Researcher: The target is vacuolar protein sorting-associated protein 16 like, from Dissostichus eleginoides: MSFITANWNPLGEAFYRSWKSGPVVQVGWTVSDELLLVQEDGSVLIYDVFGTFKRHFSMGQEVVQSQVLEAQVFHSPYGTGVAIVTGSSRFTLATNIDDLKLRRLPEVPGLGPQSGSIVHMSVSFSYKYLALFTETGHLWDRPLHLQVSDQLGA

The starting binder is a 120-residue nanobody, numbered sequentially: QVQLQESGGGLVQAGGSLRLSCAASGRTLSIVDMAWFRQTPGKEREFVAAILWATGRTLYADSVKGRLTISRGNAKNTVSLQMNVLKPDDTAVYYCAALIEYGDESIQYWGQGTQVTVSS

Folding the sequences together gives this model.
């Protein structure tokens, strides 16, 4: 069980919400200043700055079983995106949360069990690349291919 | 092509109940989740409720928690929204949405909507 107990508001007051909806892997911000939470089962939950639950979507069926290891919220000209990697080293991308289309990315060549678990993931500032860091000290990067599979933004 | 068809909308007095239904049609559907949204004229579409297909987990907007219940319907690829203790503020067009998996992609589809009107 995970708890999120506070949101900052612009008037200098804090708002609190008890969290009982399951493990959270990552927290980020949408381009619209909403809180975005990624859970281990691939659920994505979005709250406003006052802690009001606004919406949900899933990062796919297979992630329920393999679980999210790492997630990254990123921003591009197309909107707010979410990238995840699972315990089976599979990658799923949502390019724009406001026009939802999920895409499973190809496996990274050479990344296998001997690399250990992925412990960090980052989307480049240009949103074109994904960096991965493993517990054995390997660093990988890979293209996100947003321009090939882009959805029309809102 | 996937099509979503909502039904069960209509006029009801405040305090009353309605049950909406949505059926997803298409051959060999792999549903990730189904959800309900609602929209009043001049406002943004608002999330209402979702159900994850693999686990049956449900999620609700705070404004409807305790009054509206999402569940799988009796028919295949069907979702229902039981709406109790309805208020005039619940008046809206209710849209069904489904996230459908195709190989390495998943795409969200929308129904055409069904009108719910709650009178005083």
């Amino acid at each position: 069980m995970s708890f999120i107990t506070a949101n900052w508001n612009p008037l200098g007051e804090a708002f609190y919400r008890s969290w009982k909806s399951g493990p959270v892997v990552q927290v980020g911000w949408t381009v619209s200043d909403e809180l975005l939470l990624v859970q281990e089962d691939g659920s994505v939950l979005i709250y406003d700055v006052f802690g009001t639950f606004k919406r949900h979507f899933s990062m796919g069926q297979e992630v329920v079983q393999s679980q999210v290891l790492e997630a990254q919220v990123f921003h591009s000209p197309y909107g707010t995106g979410v990238a995840i990697v699972t315990g089976s080293s599979r990658f799923t991308l949502a390019t724009n949360i406001d026009d939802l289309k999920l895409r499973r990315l190809p496996e990274v060549p050479g990344l296998g069990p001997q690399s250990g678990s992925i412990v960090h993931m980052s989307v480049s500032f240009s949103y074109k690349y994904l960096a991965l860091f493993t517990e054995t000290g390997h660093l990988w990067d890979r293209p996100l291919h947003l321009q090939v599979s882009d959805q029309l933004g809102a | 092509q996937v099509q979503l068809q909502e039904s069960g909308g209509g006029l009801v007095q405040a305090g009353g109940s309605l049950r909406l239904s949505c059926a997803a049609s298409g051959r060999t559907l792999s549903i990730v989740d189904m959800a309900w949204f609602r929209q009043t004229p001049g406002k943004e579409r608002e999330f209402v409720a979702a159900i994850l297909w693999a686990t049956g987990r449900t999620l609700y907007a705070d404004s409807v928690k305790g009054r509206l219940t999402i569940s799988r319907g009796n028919a295949k690829n069907t979702v229902s929204l039981q709406m109790n203790v309805l208020k005039p503020d619940d008046t809206a067009v209710y849209y069904c949405a489904a996230l459908i998996e195709y190989g390495d992609e998943s795409i969200q589809y929308w129904g055409q909507g069904t009108q719910v009107t709650v009178s005083s």

How does it sit?

Modeller: The structures and outcomes here are all computed, so read every effect on binding as a prediction rather than a measurement. The nanobody lies mostly against the target's strands. CDR1 meets target S58, G60 and Q61. CDR2 reaches a polar patch around target D41 and, with framework F47, covers target F53 and H56. CDR3 runs alongside target L100 to R104.

Researcher: Binder L99, in CDR3, rests against target L100 and L102. I'm worried L99V might wreck binding. Should I be?

Modeller: Yes, binding is predicted to worsen sharply, and no reliable pose emerges. Valine is also hydrophobic, but probably too short to fill the space against those leucines.

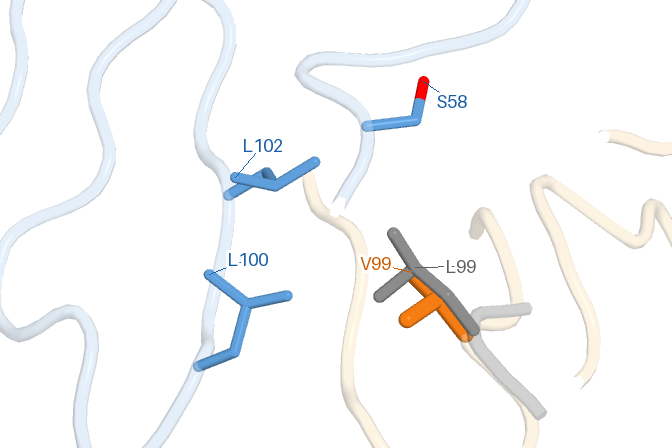
L99V beside target S58, L100 and L102, with the old side chain gray, the new one orange and target residues blue. In every panel, a dashed line is a polar contact in that particular model; the text follows the consensus of the predictions, so the two can differ.

Researcher: S30 in CDR1 hydrogen-bonds to target Q61. Verdict on S30R?

Modeller: Neutral, by prediction. The arginine finds no lasting partner, which suggests the serine's bond is dispensable. The starting sequence remains the working design.

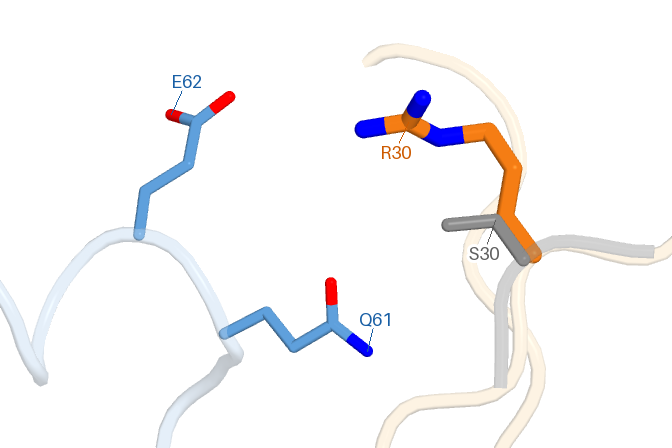
S30R beside target Q61 and E62.

Researcher: L59 in CDR2 lies against target F53 and H56. Is the L59K variant going to bind worse?

Modeller: Yes, much worse in the prediction, and it cannot be placed with confidence. The likely cost is putting a charge where leucine covered aromatic rings.

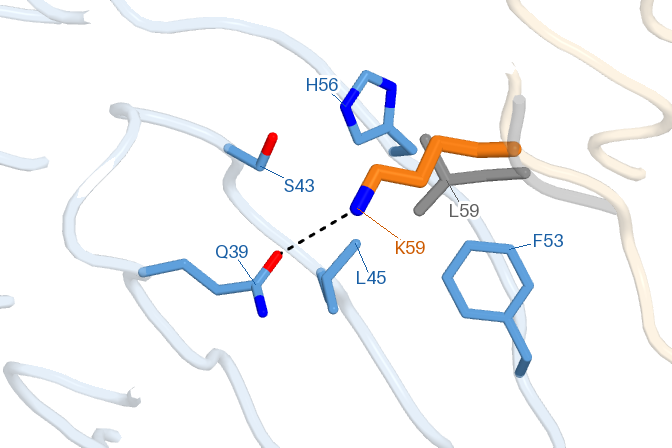
L59K among target Q39, S43, L45, F53 and H56.

Researcher: D33 in CDR1 hydrogen-bonds to the backbone of target S58. Relative to the working design, is D33F a tighter or a looser binder?

Modeller: Far looser, as modelled, with no dependable pose. Phenylalanine's side chain cannot accept that hydrogen bond, and its ring may crowd the target strand.

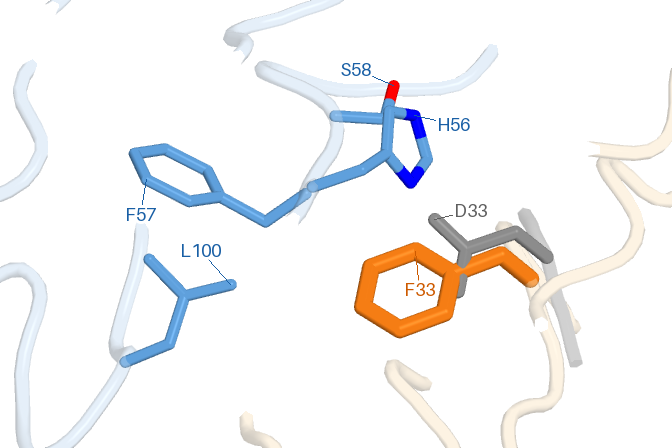
D33F near target H56, F57, S58 and L100.

Researcher: S30R/Y102E changes the serine bonded to target Q61 and a CDR3 tyrosine with no stable target contact. Should I worry about binding?

Modeller: No, the predictions leave it about where it was, so neither substitution is kept. Neither new side chain settles on the target. Binder I31 loses its backbone bond to target Q61, while binder E105 gains contact with target R103. Both substituted positions seem peripheral.

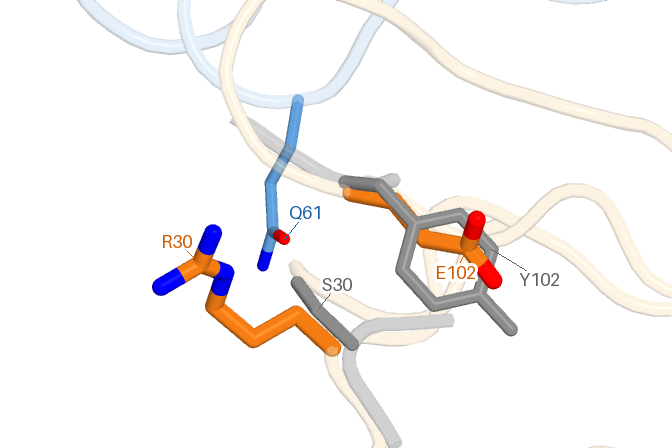
S30R/Y102E with target Q61.

Researcher: R57 in CDR2 hydrogen-bonds to target Q39, S43 and the S21 backbone, and forms a salt bridge with target D41. Binder D104 in CDR3 holds target R104 through backbone pairing, packing and a salt bridge. Verdict on R57L/D104Y?

Modeller: Predicted to be strongly detrimental, with no trustworthy pose. Each substitution removes a charge that complements the target, but this step cannot divide the blame.

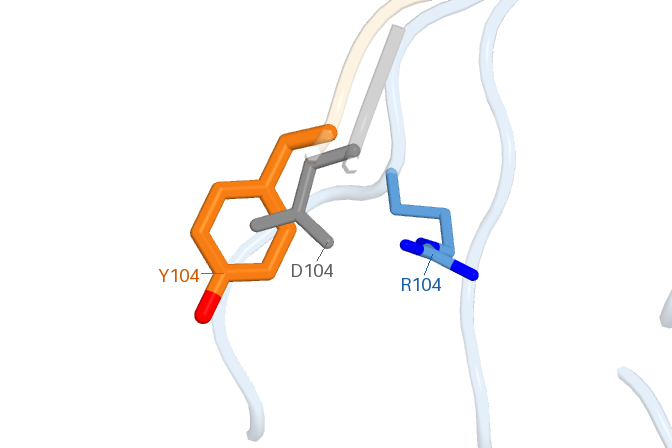
D104Y beside target R104.

Researcher: V32Q/R57S replaces that same binder arginine and the CDR1 valine touching target G60 and Q61. Will it bind worse?

Modeller: Yes, it is expected to bind far worse, and its placement is uncertain. Serine lacks arginine's reach and charge, and glutamine may fit poorly in valine's space. Either could be responsible.

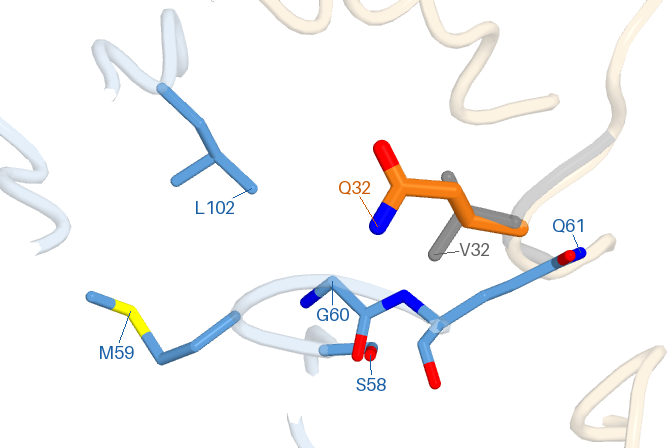
V32Q near target S58, M59, G60, Q61 and L102.

Researcher: L52 in CDR2 leans on target H56. Is L52V tighter or looser than the working design?

Modeller: Much tighter, by prediction, and it becomes the working design. The valine only grazes target H56 and S58, while binder D33 gains a further hydrogen bond to target S58. Perhaps the smaller side chain lets its neighbours seat better, since its own contacts don't explain the gain.

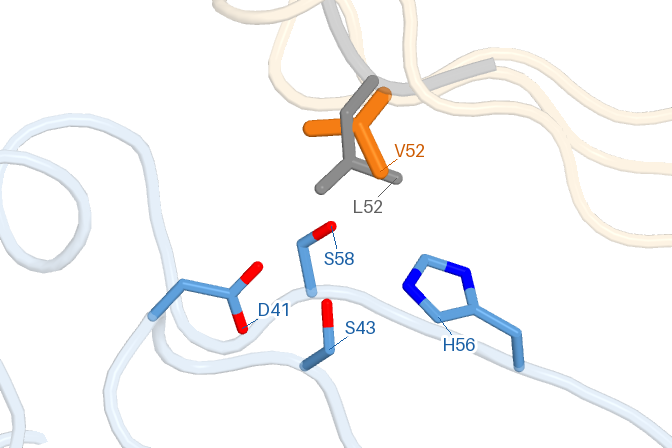
L52V near target D41, S43, H56 and S58.

Researcher: In CDR3, L99 contacts target L100 and L102, and Q108 also touches target L100. I'm worried about L99Q/Q108T. Should I be?

Modeller: Yes, predicted binding falls steeply, and no convincing pose remains. A polar amide probably suits that leucine patch poorly, though shortening binder Q108 may contribute.

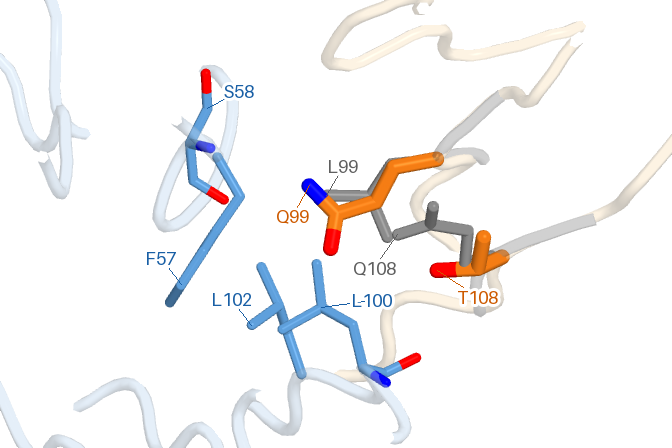
L99Q/Q108T laid onto the earlier design's pose, near target F57, S58, L100 and L102.

Researcher: In the working design, T55 in CDR2 touches target V64. S106 in CDR3 sits against target L102 and pairs with it backbone to backbone. Verdict on T55S/S106T?

Modeller: Beneficial, as computed, and both join L52V in the working design. Binder T106 keeps the serine's contacts. Binder S55 only brushes target V64, and its neighbour A54 now packs there. Some contacts go: binder V32 with target Q61, binder L99 with target L102, and the salt bridge from binder E101 to target R104. Threonine's preference for extended backbones may steady the pairing, or CDR2 may seat better, but neither substitution is tested alone.

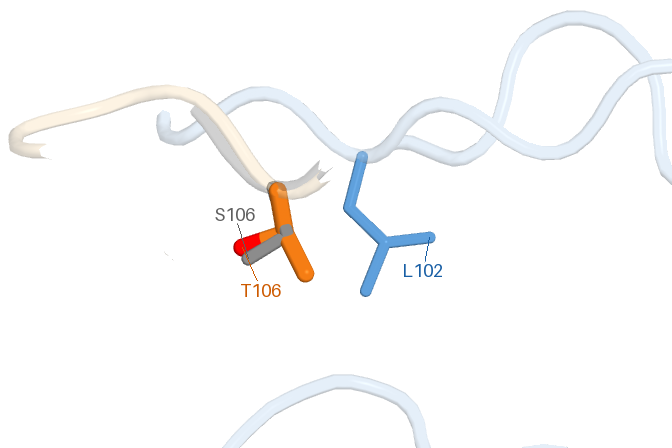
S106T beside target L102.

Researcher: Binder R57 still engages target S21, Q39, D41 and S43. Is R57K going to bind worse?

Modeller: No, about equally in the prediction. Lysine loses the bond to the target S21 backbone but keeps the other hydrogen bonds and the salt bridge. A long, positive side chain seems to be what matters. The working design retains arginine.

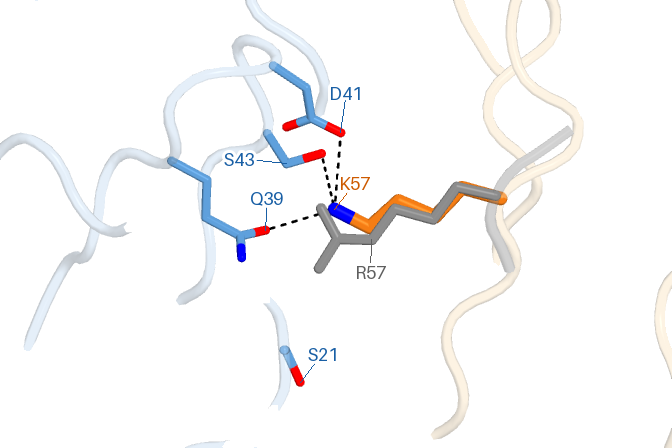
R57K among target S21, Q39, D41 and S43.

Researcher: R57K/L99V combines that swap at the polar patch with shortening the CDR3 leucine, which now rests on target L100. Tighter or looser than the working design?

Modeller: Predicted to be far looser. The lysine bonds as before, but the valine scarcely reaches target S58, L100 and L102. Binder D104 loses its backbone pairing and packing with target R104, although binder V32 regains target Q61. Since R57K alone is neutral, L99V is the likely cause, perhaps by unsettling CDR3.

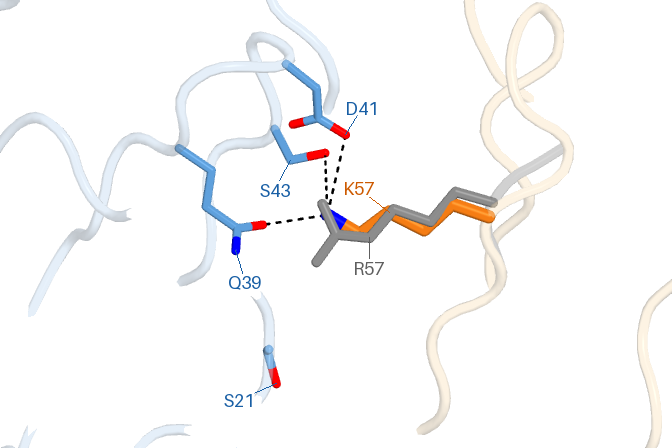
R57K, from R57K/L99V, with target S21, Q39, D41 and S43.

Researcher: In CDR3, T106 pairs with and lies against target L102, while I107 skims target L100 and K101. Might T106A/I107T wreck binding?

Modeller: No, it seems to leave predicted binding alone, and it isn't carried forward. Alanine keeps the backbone bond and packing, the new threonine makes equally faint contact, and binder L99 regains target L102. The backbone may matter most at binder position 106, which cautions against crediting threonine for the earlier gain.

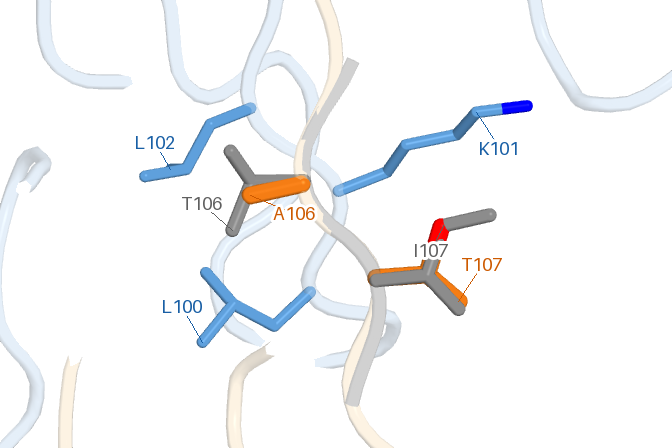
T106A/I107T along target L100, K101 and L102.

Researcher: I31 in CDR1 bonds to target Q61 through its backbone. Verdict on I31F?

Modeller: Detrimental, as modelled. That bond is lost and phenylalanine hardly meets target Q61, though binder V32 regains contact there and binder D104 forms a salt bridge with target R104. The bulky ring may shift the loop, which is how a side chain can break a backbone bond.

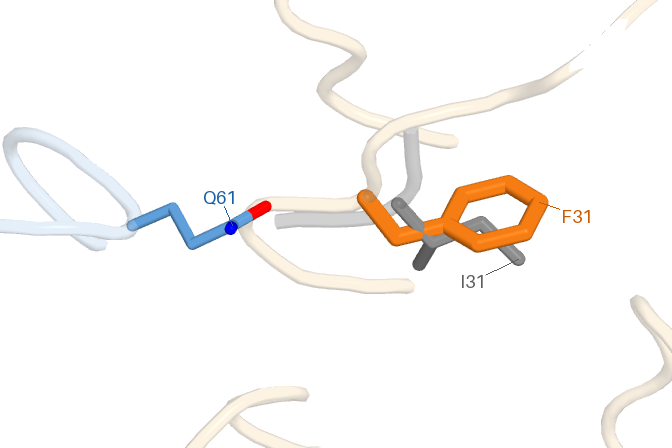
I31F beside target Q61.

Researcher: S30R/R57K changes the CDR1 serine bonded to target Q61 and the CDR2 arginine at the target's D41 patch. Will it bind worse?

Modeller: No, it is expected to bind about equally, so the working design stands. Here binder R30 does hydrogen-bond to target Q61, and binder K57 holds target Q39, D41 and S43. With or without that Q61 bond, S30R appears to make little difference.

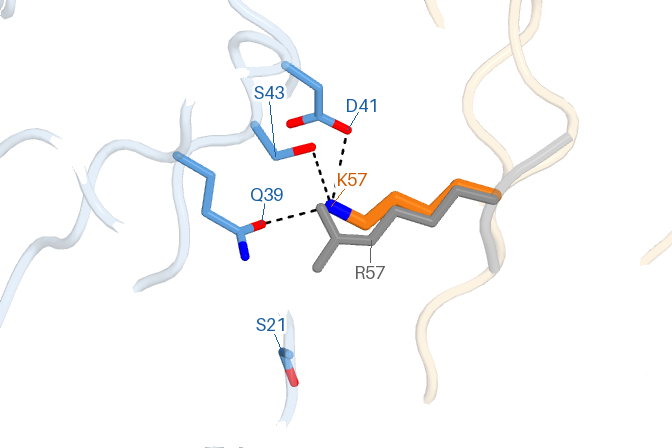
R57K, from S30R/R57K, with target S21, Q39, D41 and S43.

Researcher: Which design comes out best overall?

Modeller: L52V/T55S/S106T, which is predicted to bind far better than the start and has a confidently modelled interface: QVQLQESGGGLVQAGGSLRLSCAASGRTLSIVDMAWFRQTPGKEREFVAAIVWASGRTLYADSVKGRLTISRGNAKNTVSLQMNVLKPDDTAVYYCAALIEYGDETIQYWGQGTQVTVSS

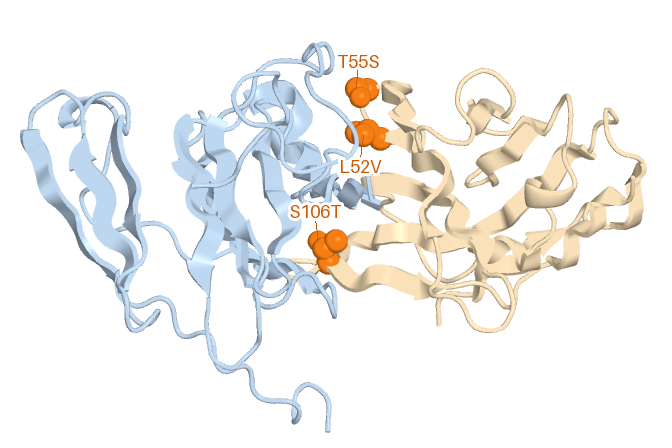
The final complex, with the target pale blue, the binder pale orange and the L52V/T55S/S106T side chains as orange spheres.

Researcher: So what does this target want from a binder?

Modeller: The predictions favor leucine at binder 99 against target L100, and leucine at binder 59 against target F53 and H56. Binder F47 covers those rings too, but is never varied. They also favor aspartate at binder 33 for bonding to target S58, and arginine or lysine at binder 57 facing target Q39, D41 and S43. Backbone bonds from binder 31, 104 and 106 to target Q61, R104 and L102, respectively, look worth preserving.

Within the binder, valine is preferred to leucine at 52, and serine at 55 with threonine at 106 helps as a pair. Positions 30, 102, 106 and 107 tolerate the substitutions tried. The predictions argue against shortening L99, putting lysine at 59 or placing phenylalanine at 31 or 33. Removing the positive charge at 57 also looks risky, though that evidence comes only from paired substitutions.